User: The target is lysozyme from Alphaproteobacteria: MASRRAKLAIASAATAVTLATTALIQPWEGLVTSSHWDRYAKIWDICYGETRVDGKPVRPGMSFPPVECKAMLSRRVMADYYVPLTRCIAGFADKPKSWQAVAISTSYNVGVGAICKSTAAELGRQGRYRESCEAFTRFNRAGGQIVEGLKRRREDGDAQRIGERELCLEGL

The starting nanobody, numbered sequentially like the target, is: QLQLVESGGGLVQAGGSLRLSCTASGSIYKAGWFRQGPGKEREFVAVIRWGDGDPYYVDSVKGRFTISRDNAKNTLYLQMNSLKSEDTAVYYCAAKVLRFSDYDYWGKGTRVTVSS

Backbone model:
Amino acid sequence: MASRRAKLAIASAATAVTLATTALIQPWEGLVTSSHWDRYAKIWDICYGETRVDGKPVRPGMSFPPVECKAMLSRRVMADYYVPLTRCIAGFADKPKSWQAVAISTSYNVGVGAICKSTAAELGRQGRYRESCEAFTRFNRAGGQIVEGLKRRREDGDAQRIGERELCLEGL
Amino acid sequence: QLQLVESGGGLVQAGGSLRLSCTASGSIYKAGWFRQGPGKEREFVAVIRWGDGDPYYVDSVKGRFTISRDNAKNTLYLQMNSLKSEDTAVYYCAAKVLRFSDYDYWGKGTRVTVSS
């Protein structure tokens, strides 16, 4: 089924990095503008999962406005996900913007190495983008059981958030 | 449920090294190592963000322990160097699947004994 929100997101984002960050990573990771405590690891994170700011661990009581959080995320996504994907997938930057964005967003969770070796990436190298969009959804399990929150993110999302497959397919 | 299986524990002399492994059967947001020494409460050792490999360590192991992961093998590692008797513990692999969840998935542990 056609997705108006996915079409709008694709049209509004000039680059795949912007599309991945604004349409997928930001909504699904969630924003916390003040330090968030991990009670098991005894560590703070902030924004979209930053554990360090300017090379220093996040401290209790830190806060940043949303615009700074988005800037931190964009820099990390460009350097740590987009650039490495361009190196392991020949012609990555020339592939459909929505497909690039989903490869980036999925890598944010499972790592670039896993995506580079995946069936989804191989299908993308072959230009089989519709099949590749479906293959990205396979990263949704814990011990043979589907994790419902991961399934929603990988597939068609929820009432407020665009799903990765939803976005991927709409831009083809 | 996510299965976490540790290996690599054993007996080692002080100053020695061990490498722990933890294989995982599914998706991970963050994973880490926790330990419980004799008569002590479980304590945090190190954690890694799965997507980019960004690590964080408790102060007592910084410079001696290195956490890492291999996305392709879905495996977490802990390289333990310059081991001290205080490092004697059962080491547990633990993971969370979503950012705002607890560490709901735990391995059964692997024992590390550091002798003087």

Expert: All structures and effects here are computed rather than measured, with each effect drawn from a comparison of modelled interfaces.

User: What does R49L do in the binder?

Expert: Binder Arg49 hydrogen-bonds to the backbone of target Gly49, though it sits near the like charge of target Arg76. The predicted effect is negative. The model cannot place the leucine variant reliably, so the missing hydrogen-bond donor is only a possible cause.

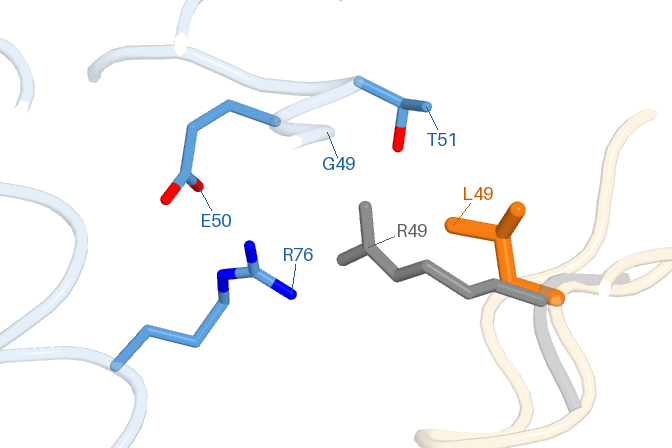
R49L is shown near target Gly49 and Arg76, with the old side chain gray, the new one orange and target residues blue. Throughout, dashed lines are the polar contacts of just the one model drawn; only those that persist from model to model count as bonds in the text.

User: What about S27V?

Expert: Binder Ser27 makes a backbone-to-backbone hydrogen bond with target Arg141. This variant is predicted to bind better and becomes the current lead. Valine keeps that bond and packs against target Val110, Phe139 and Leu150, a hydrophobic patch that probably suits methyl groups better than a hydroxyl.

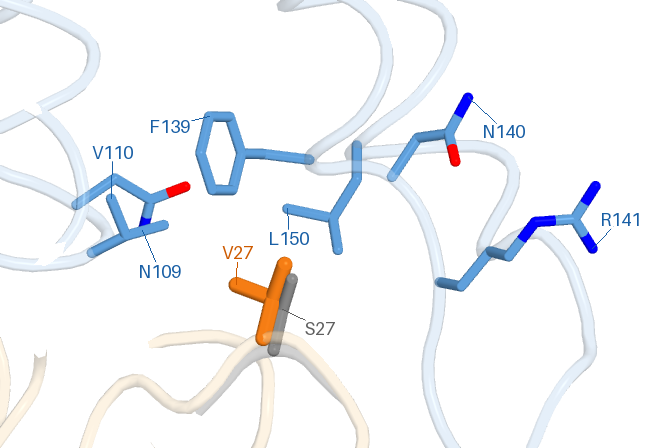
S27V is shown with target Val110, Phe139, Arg141 and Leu150.

User: With Val27 in place, how does G26R fare?

Expert: Binder Gly26 only grazes target Arg141 and Ala142. The change is computed to be unfavorable. Arginine merely brushes target Arg138 and Arg141, and binder Ser25 loses its backbone bond to target Gly143. A long, positive side chain may unsettle the loop beside those arginines.

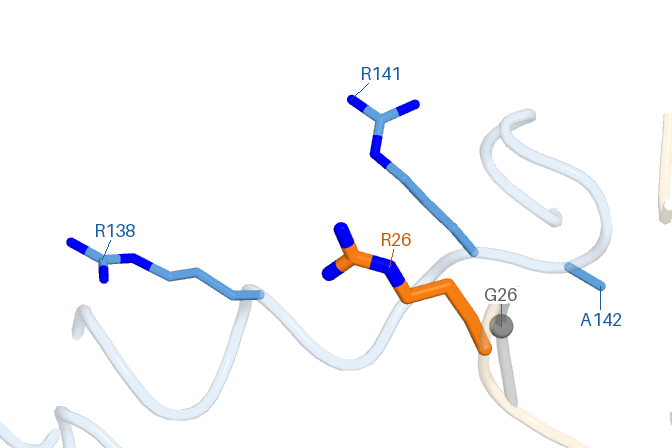
G26R appears beside target Arg138, Arg141 and Ala142.

User: And Y56L?

Expert: Binder Tyr56 rests against target Ile43. With leucine, the design is less likely to bind, by the model. Leucine still meets target Ile43 and also reaches Thr51 and Pro57, so the contacts do not explain the decline.

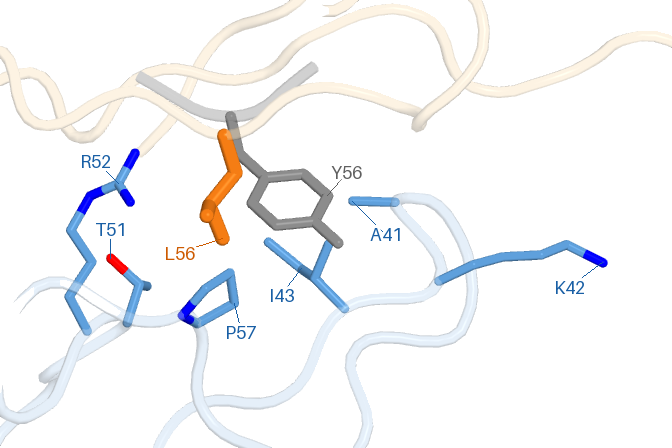
Y56L is shown with target Ile43, Thr51 and Pro57.

User: What happens with K30Y?

Expert: Binder Lys30 makes only glancing contact with target Asp38, Ile43, Asp45 and Thr51. The predicted effect is positive, and Tyr30 joins Val27 in the current lead. Tyrosine packs against target Ala41, Ile43 and Thr51 and hydrogen-bonds to target Asp45. Some packing shifts elsewhere, and binder Tyr29 gains a hydrogen bond to target Glu29. A broad ring tipped with a hydroxyl seems to suit this partly nonpolar, partly acidic surface.

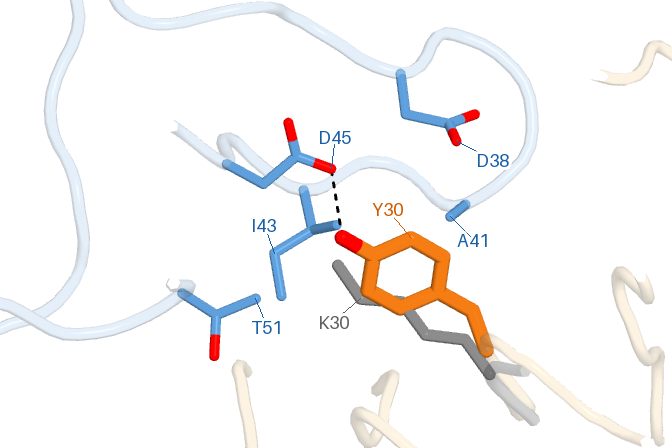
K30Y appears among target Ala41, Ile43, Asp45 and Thr51.

User: What if R49G removes that side chain altogether?

Expert: Binder Arg49 still bonds to the backbone of target Gly49, near target Arg76. This variant is predicted to bind far worse than the current lead. No dependable binding arrangement emerges. Glycine offers no side-chain contact and may also loosen the binder's backbone.

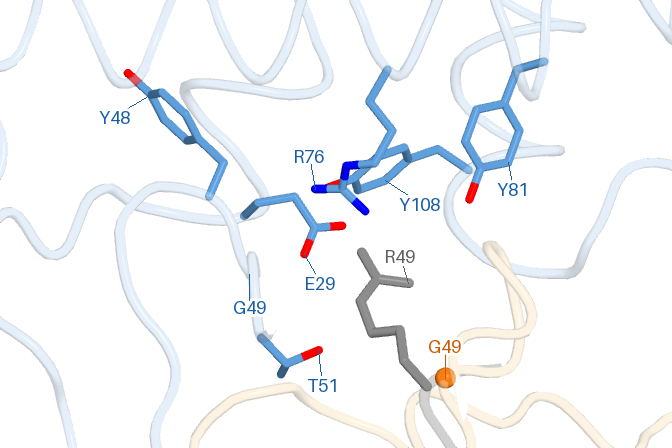
R49G is shown with target Gly49, Thr51 and Arg76.

User: How does Y30S compare?

Expert: Binder Tyr30 lies against target Ala41, Ile43 and Thr51 and bonds to Asp45. Serine is computed to be unfavorable. It holds no steady contact, and binder Tyr29 lets go of target Glu29. A hydroxyl apparently does little here without the ring's reach and surface.

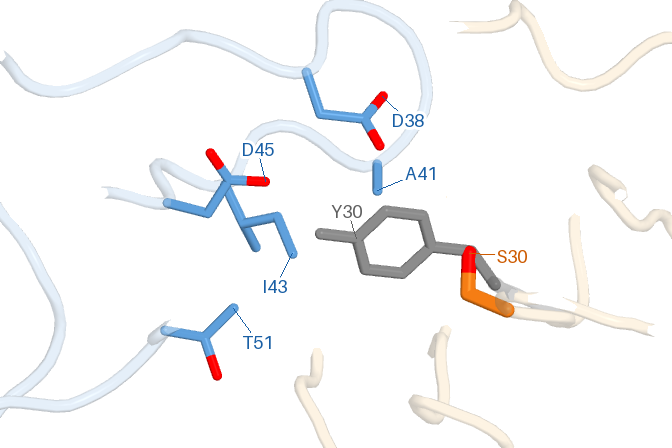
Y30S appears with target Ala41, Ile43, Asp45 and Thr51.

User: What does G51Y do?

Expert: The backbone of binder Gly51 hydrogen-bonds to target Tyr81. The predicted effect is strongly negative. The new ring leans on target Tyr81 and Tyr108, but binder Tyr30 loses its hold on target Asp45 and Thr51. The added bulk probably shifts the binder out of position.

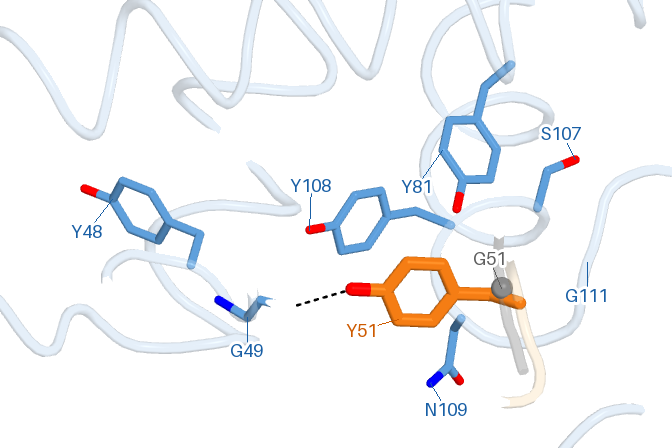
G51Y is shown beside target Tyr81 and Tyr108.

User: And R49T?

Expert: Binder Arg49 has its bond to the target Gly49 backbone and its like-charged neighbor, target Arg76. Predicted binding is about the same, so the current lead keeps arginine. Threonine packs against target Thr51, while binder Asp52 gains a hydrogen bond to target Tyr81 and binder Asp54 a salt bridge to target Arg52. These gains, with less charge repulsion, may offset the lost bond and some lost packing elsewhere.

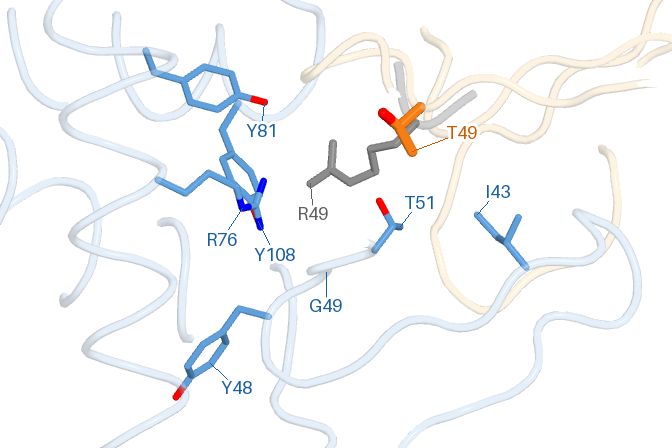
R49T appears with target Gly49, Thr51, Arg76 and Tyr81.

User: What about D54S?

Expert: Binder Asp54 hydrogen-bonds to target Thr51 and lies against target Arg52. By the model, the serine variant is more likely to bind, and it becomes the current lead, retaining Val27 and Tyr30. Serine only skims those two target residues, so the contacts do not explain the gain. One possibility is that it avoids the cost of stripping water from a carboxylate.

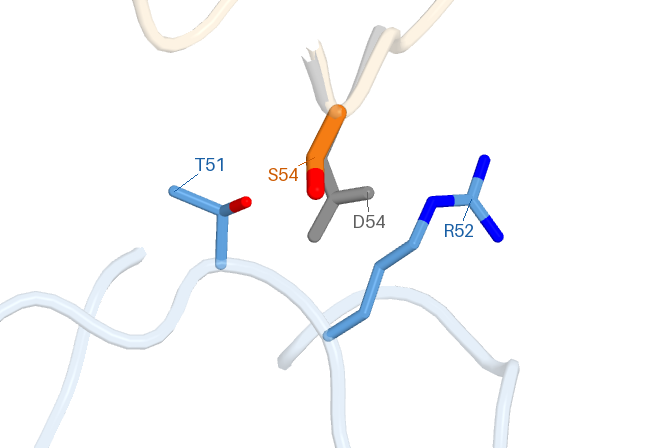
D54S is shown next to target Thr51 and Arg52.

User: How does G26A fare?

Expert: Binder Gly26 has only faint contact with target Arg141 and Ala142. The computed effect is roughly neutral, and glycine stays. Alanine packs against target Ala142, but binder Val97 loses its contact with that same residue, which suggests an even trade.

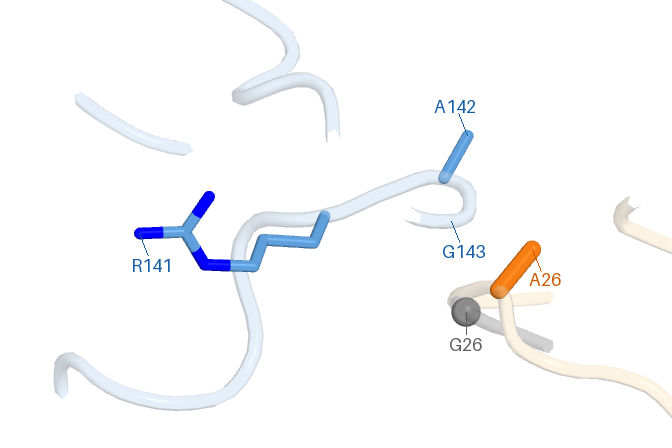
G26A appears with target Arg141, Ala142 and Gly143.

User: What happens with G51W?

Expert: In the current lead, binder Gly51 lightly touches target Tyr81, Ser107, Tyr108, Asn109 and Gly111. Tryptophan is computed to be highly unfavorable. It presses against target Arg76, Tyr81 and Tyr108, but the backbone bonds from binder Asp52 to target Tyr81 and from binder Pro55 to target Arg52 disappear. As with tyrosine, the ring seems to fit only by displacing other contacts.

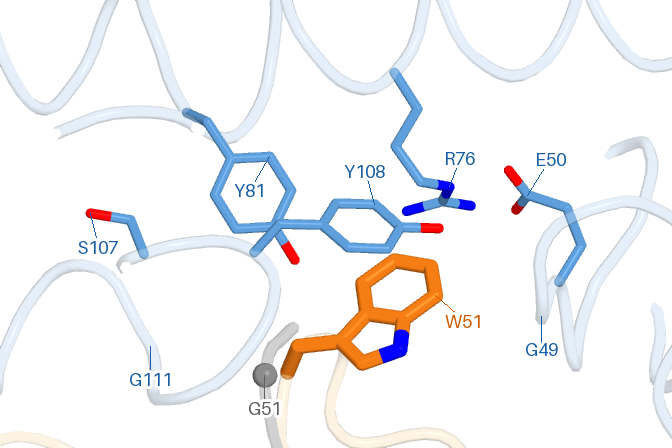
G51W is shown among target Arg76, Tyr81 and Tyr108.

User: And a nonaromatic side chain there, G51L?

Expert: Binder Gly51 again sits just within reach of target Tyr81 and the stretch around target Tyr108. The variant is far less likely to bind, by the model. Its placement is too uncertain to assign contacts, but all three replacements point to a space too tight for bulk.

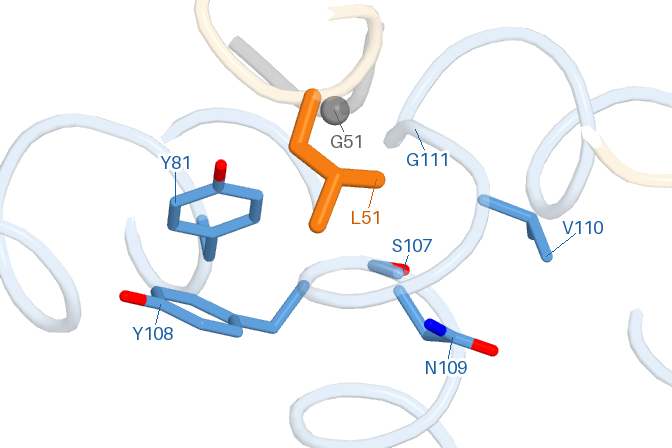
G51L appears with target Tyr81, Ser107, Tyr108 and Asn109.

User: What does Y30H do?

Expert: Binder Tyr30 spans target Ala41, Ile43 and Thr51, with its hydrogen bond to Asp45. The histidine variant is predicted to bind worse. Of those contacts, only the one with target Ile43 remains, and gains elsewhere do not compensate. The smaller ring probably cannot cover the patch and reach the carboxylate.

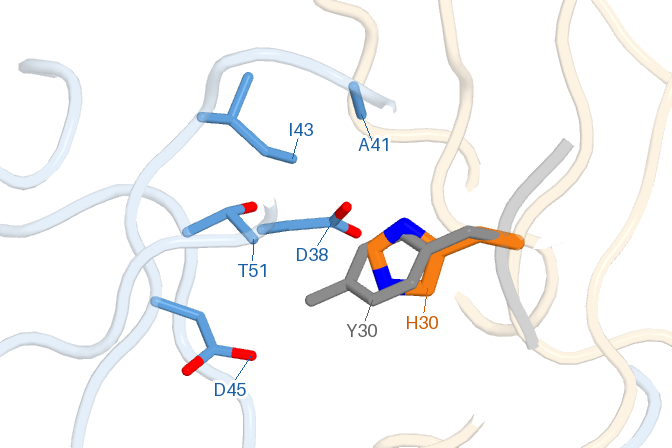
Y30H is shown with target Ala41, Ile43, Asp45 and Thr51.

User: How about Y30P?

Expert: This replaces the same ring on target Ala41, Ile43 and Thr51, and the same bond to target Asp45. The predicted effect is negative and large, and the model settles on no trustworthy complex. Proline lacks tyrosine's reach and has no backbone amide hydrogen, so it may distort the binder as well as remove contacts.

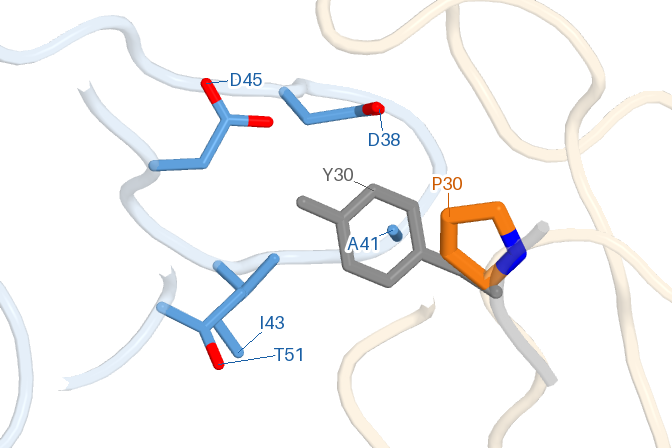
Y30P is laid onto the earlier design's pose, beside target Ala41, Ile43, Asp45 and Thr51.

User: What comes of G26K?

Expert: Binder Gly26 sits at the fringe of target Arg141 and Ala142. Lysine makes binding less likely, by the model. It reaches target Phe139, but the backbone bonds from binder Ser25 to target Gly143 and from binder Val27 to target Arg141 are lost. Like arginine, and unlike small alanine, it appears to disrupt the pairing of these two loops.

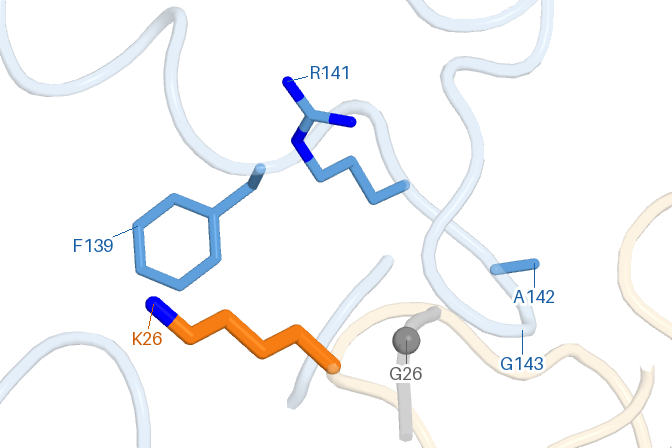
G26K appears with target Phe139, Arg141, Ala142 and Gly143.

User: And R99Y?

Expert: Binder Arg99 forms a salt bridge with target Asp45, hydrogen-bonds to the backbones of target Glu29, Gly30 and Cys47, and rests on target Gly49. The variant is predicted to bind much worse. Tyrosine hydrogen-bonds to target His36 and Asp45, but the salt bridge and backbone bonds vanish, and binder Phe100 comes away from target Val32 and His36. One neutral hydroxyl probably cannot replace a charged group that donates bonds in several directions.

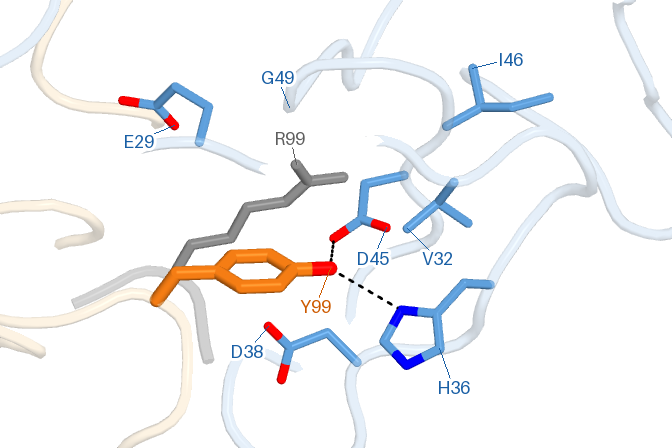
R99Y is shown with target Glu29, Val32, His36 and Asp45.

User: What does P55R do?

Expert: Binder Pro55 hydrogen-bonds through its backbone to target Arg52. The change is computed to be unfavorable. Arginine scarcely meets that residue, although binder Tyr56 gains bonds to target Thr51. Proline's rigidity may hold the backbone in place for its bond, and the two arginines may also repel each other.

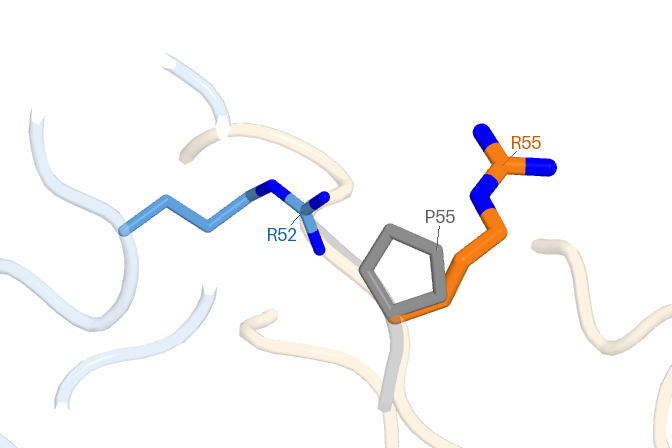
P55R appears beside target Arg52.

User: Which design comes out best overall?

Expert: The one carrying S27V, K30Y and D54S. It is predicted to bind far better than the start, with moderate confidence in the modelled interface. Its sequence is: QLQLVESGGGLVQAGGSLRLSCTASGVIYYAGWFRQGPGKEREFVAVIRWGDGSPYYVDSVKGRFTISRDNAKNTLYLQMNSLKSEDTAVYYCAAKVLRFSDYDYWGKGTRVTVSS

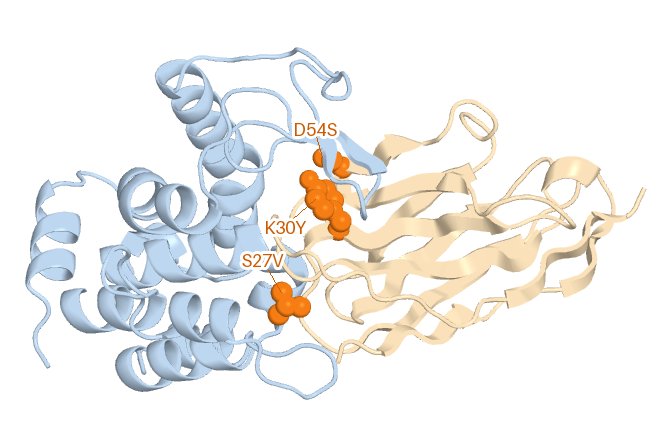
The whole final complex is shown with the target pale blue, the binder pale orange and the side chains from S27V, K30Y and D54S as orange spheres.

User: What does this target want from a binder?

Expert: The predictions favor a compact hydrophobic side chain at binder position 27, against target Val110, Phe139 and Leu150. At binder position 30 they favor tyrosine, which both covers the surface around target Ile43 and bonds to target Asp45, where lysine, serine, histidine and proline fall short. Binder Arg99 appears to be an anchor, engaging that same aspartate and the nearby target backbone, though only tyrosine is compared with it.

Elsewhere on the binder, the model prefers serine to aspartate at 54, proline to arginine at 55 and tyrosine to leucine at 56. Position 49 accepts polar arginine or threonine about equally, but fares worse with leucine and far worse with glycine.

The predictions also favor keeping glycine at binder position 51 and glycine or alanine at 26, avoiding bulk at the former and long, positive side chains at the latter. At both sites, a larger residue can gain contacts of its own while costing other binder residues their hydrogen bonds to the target.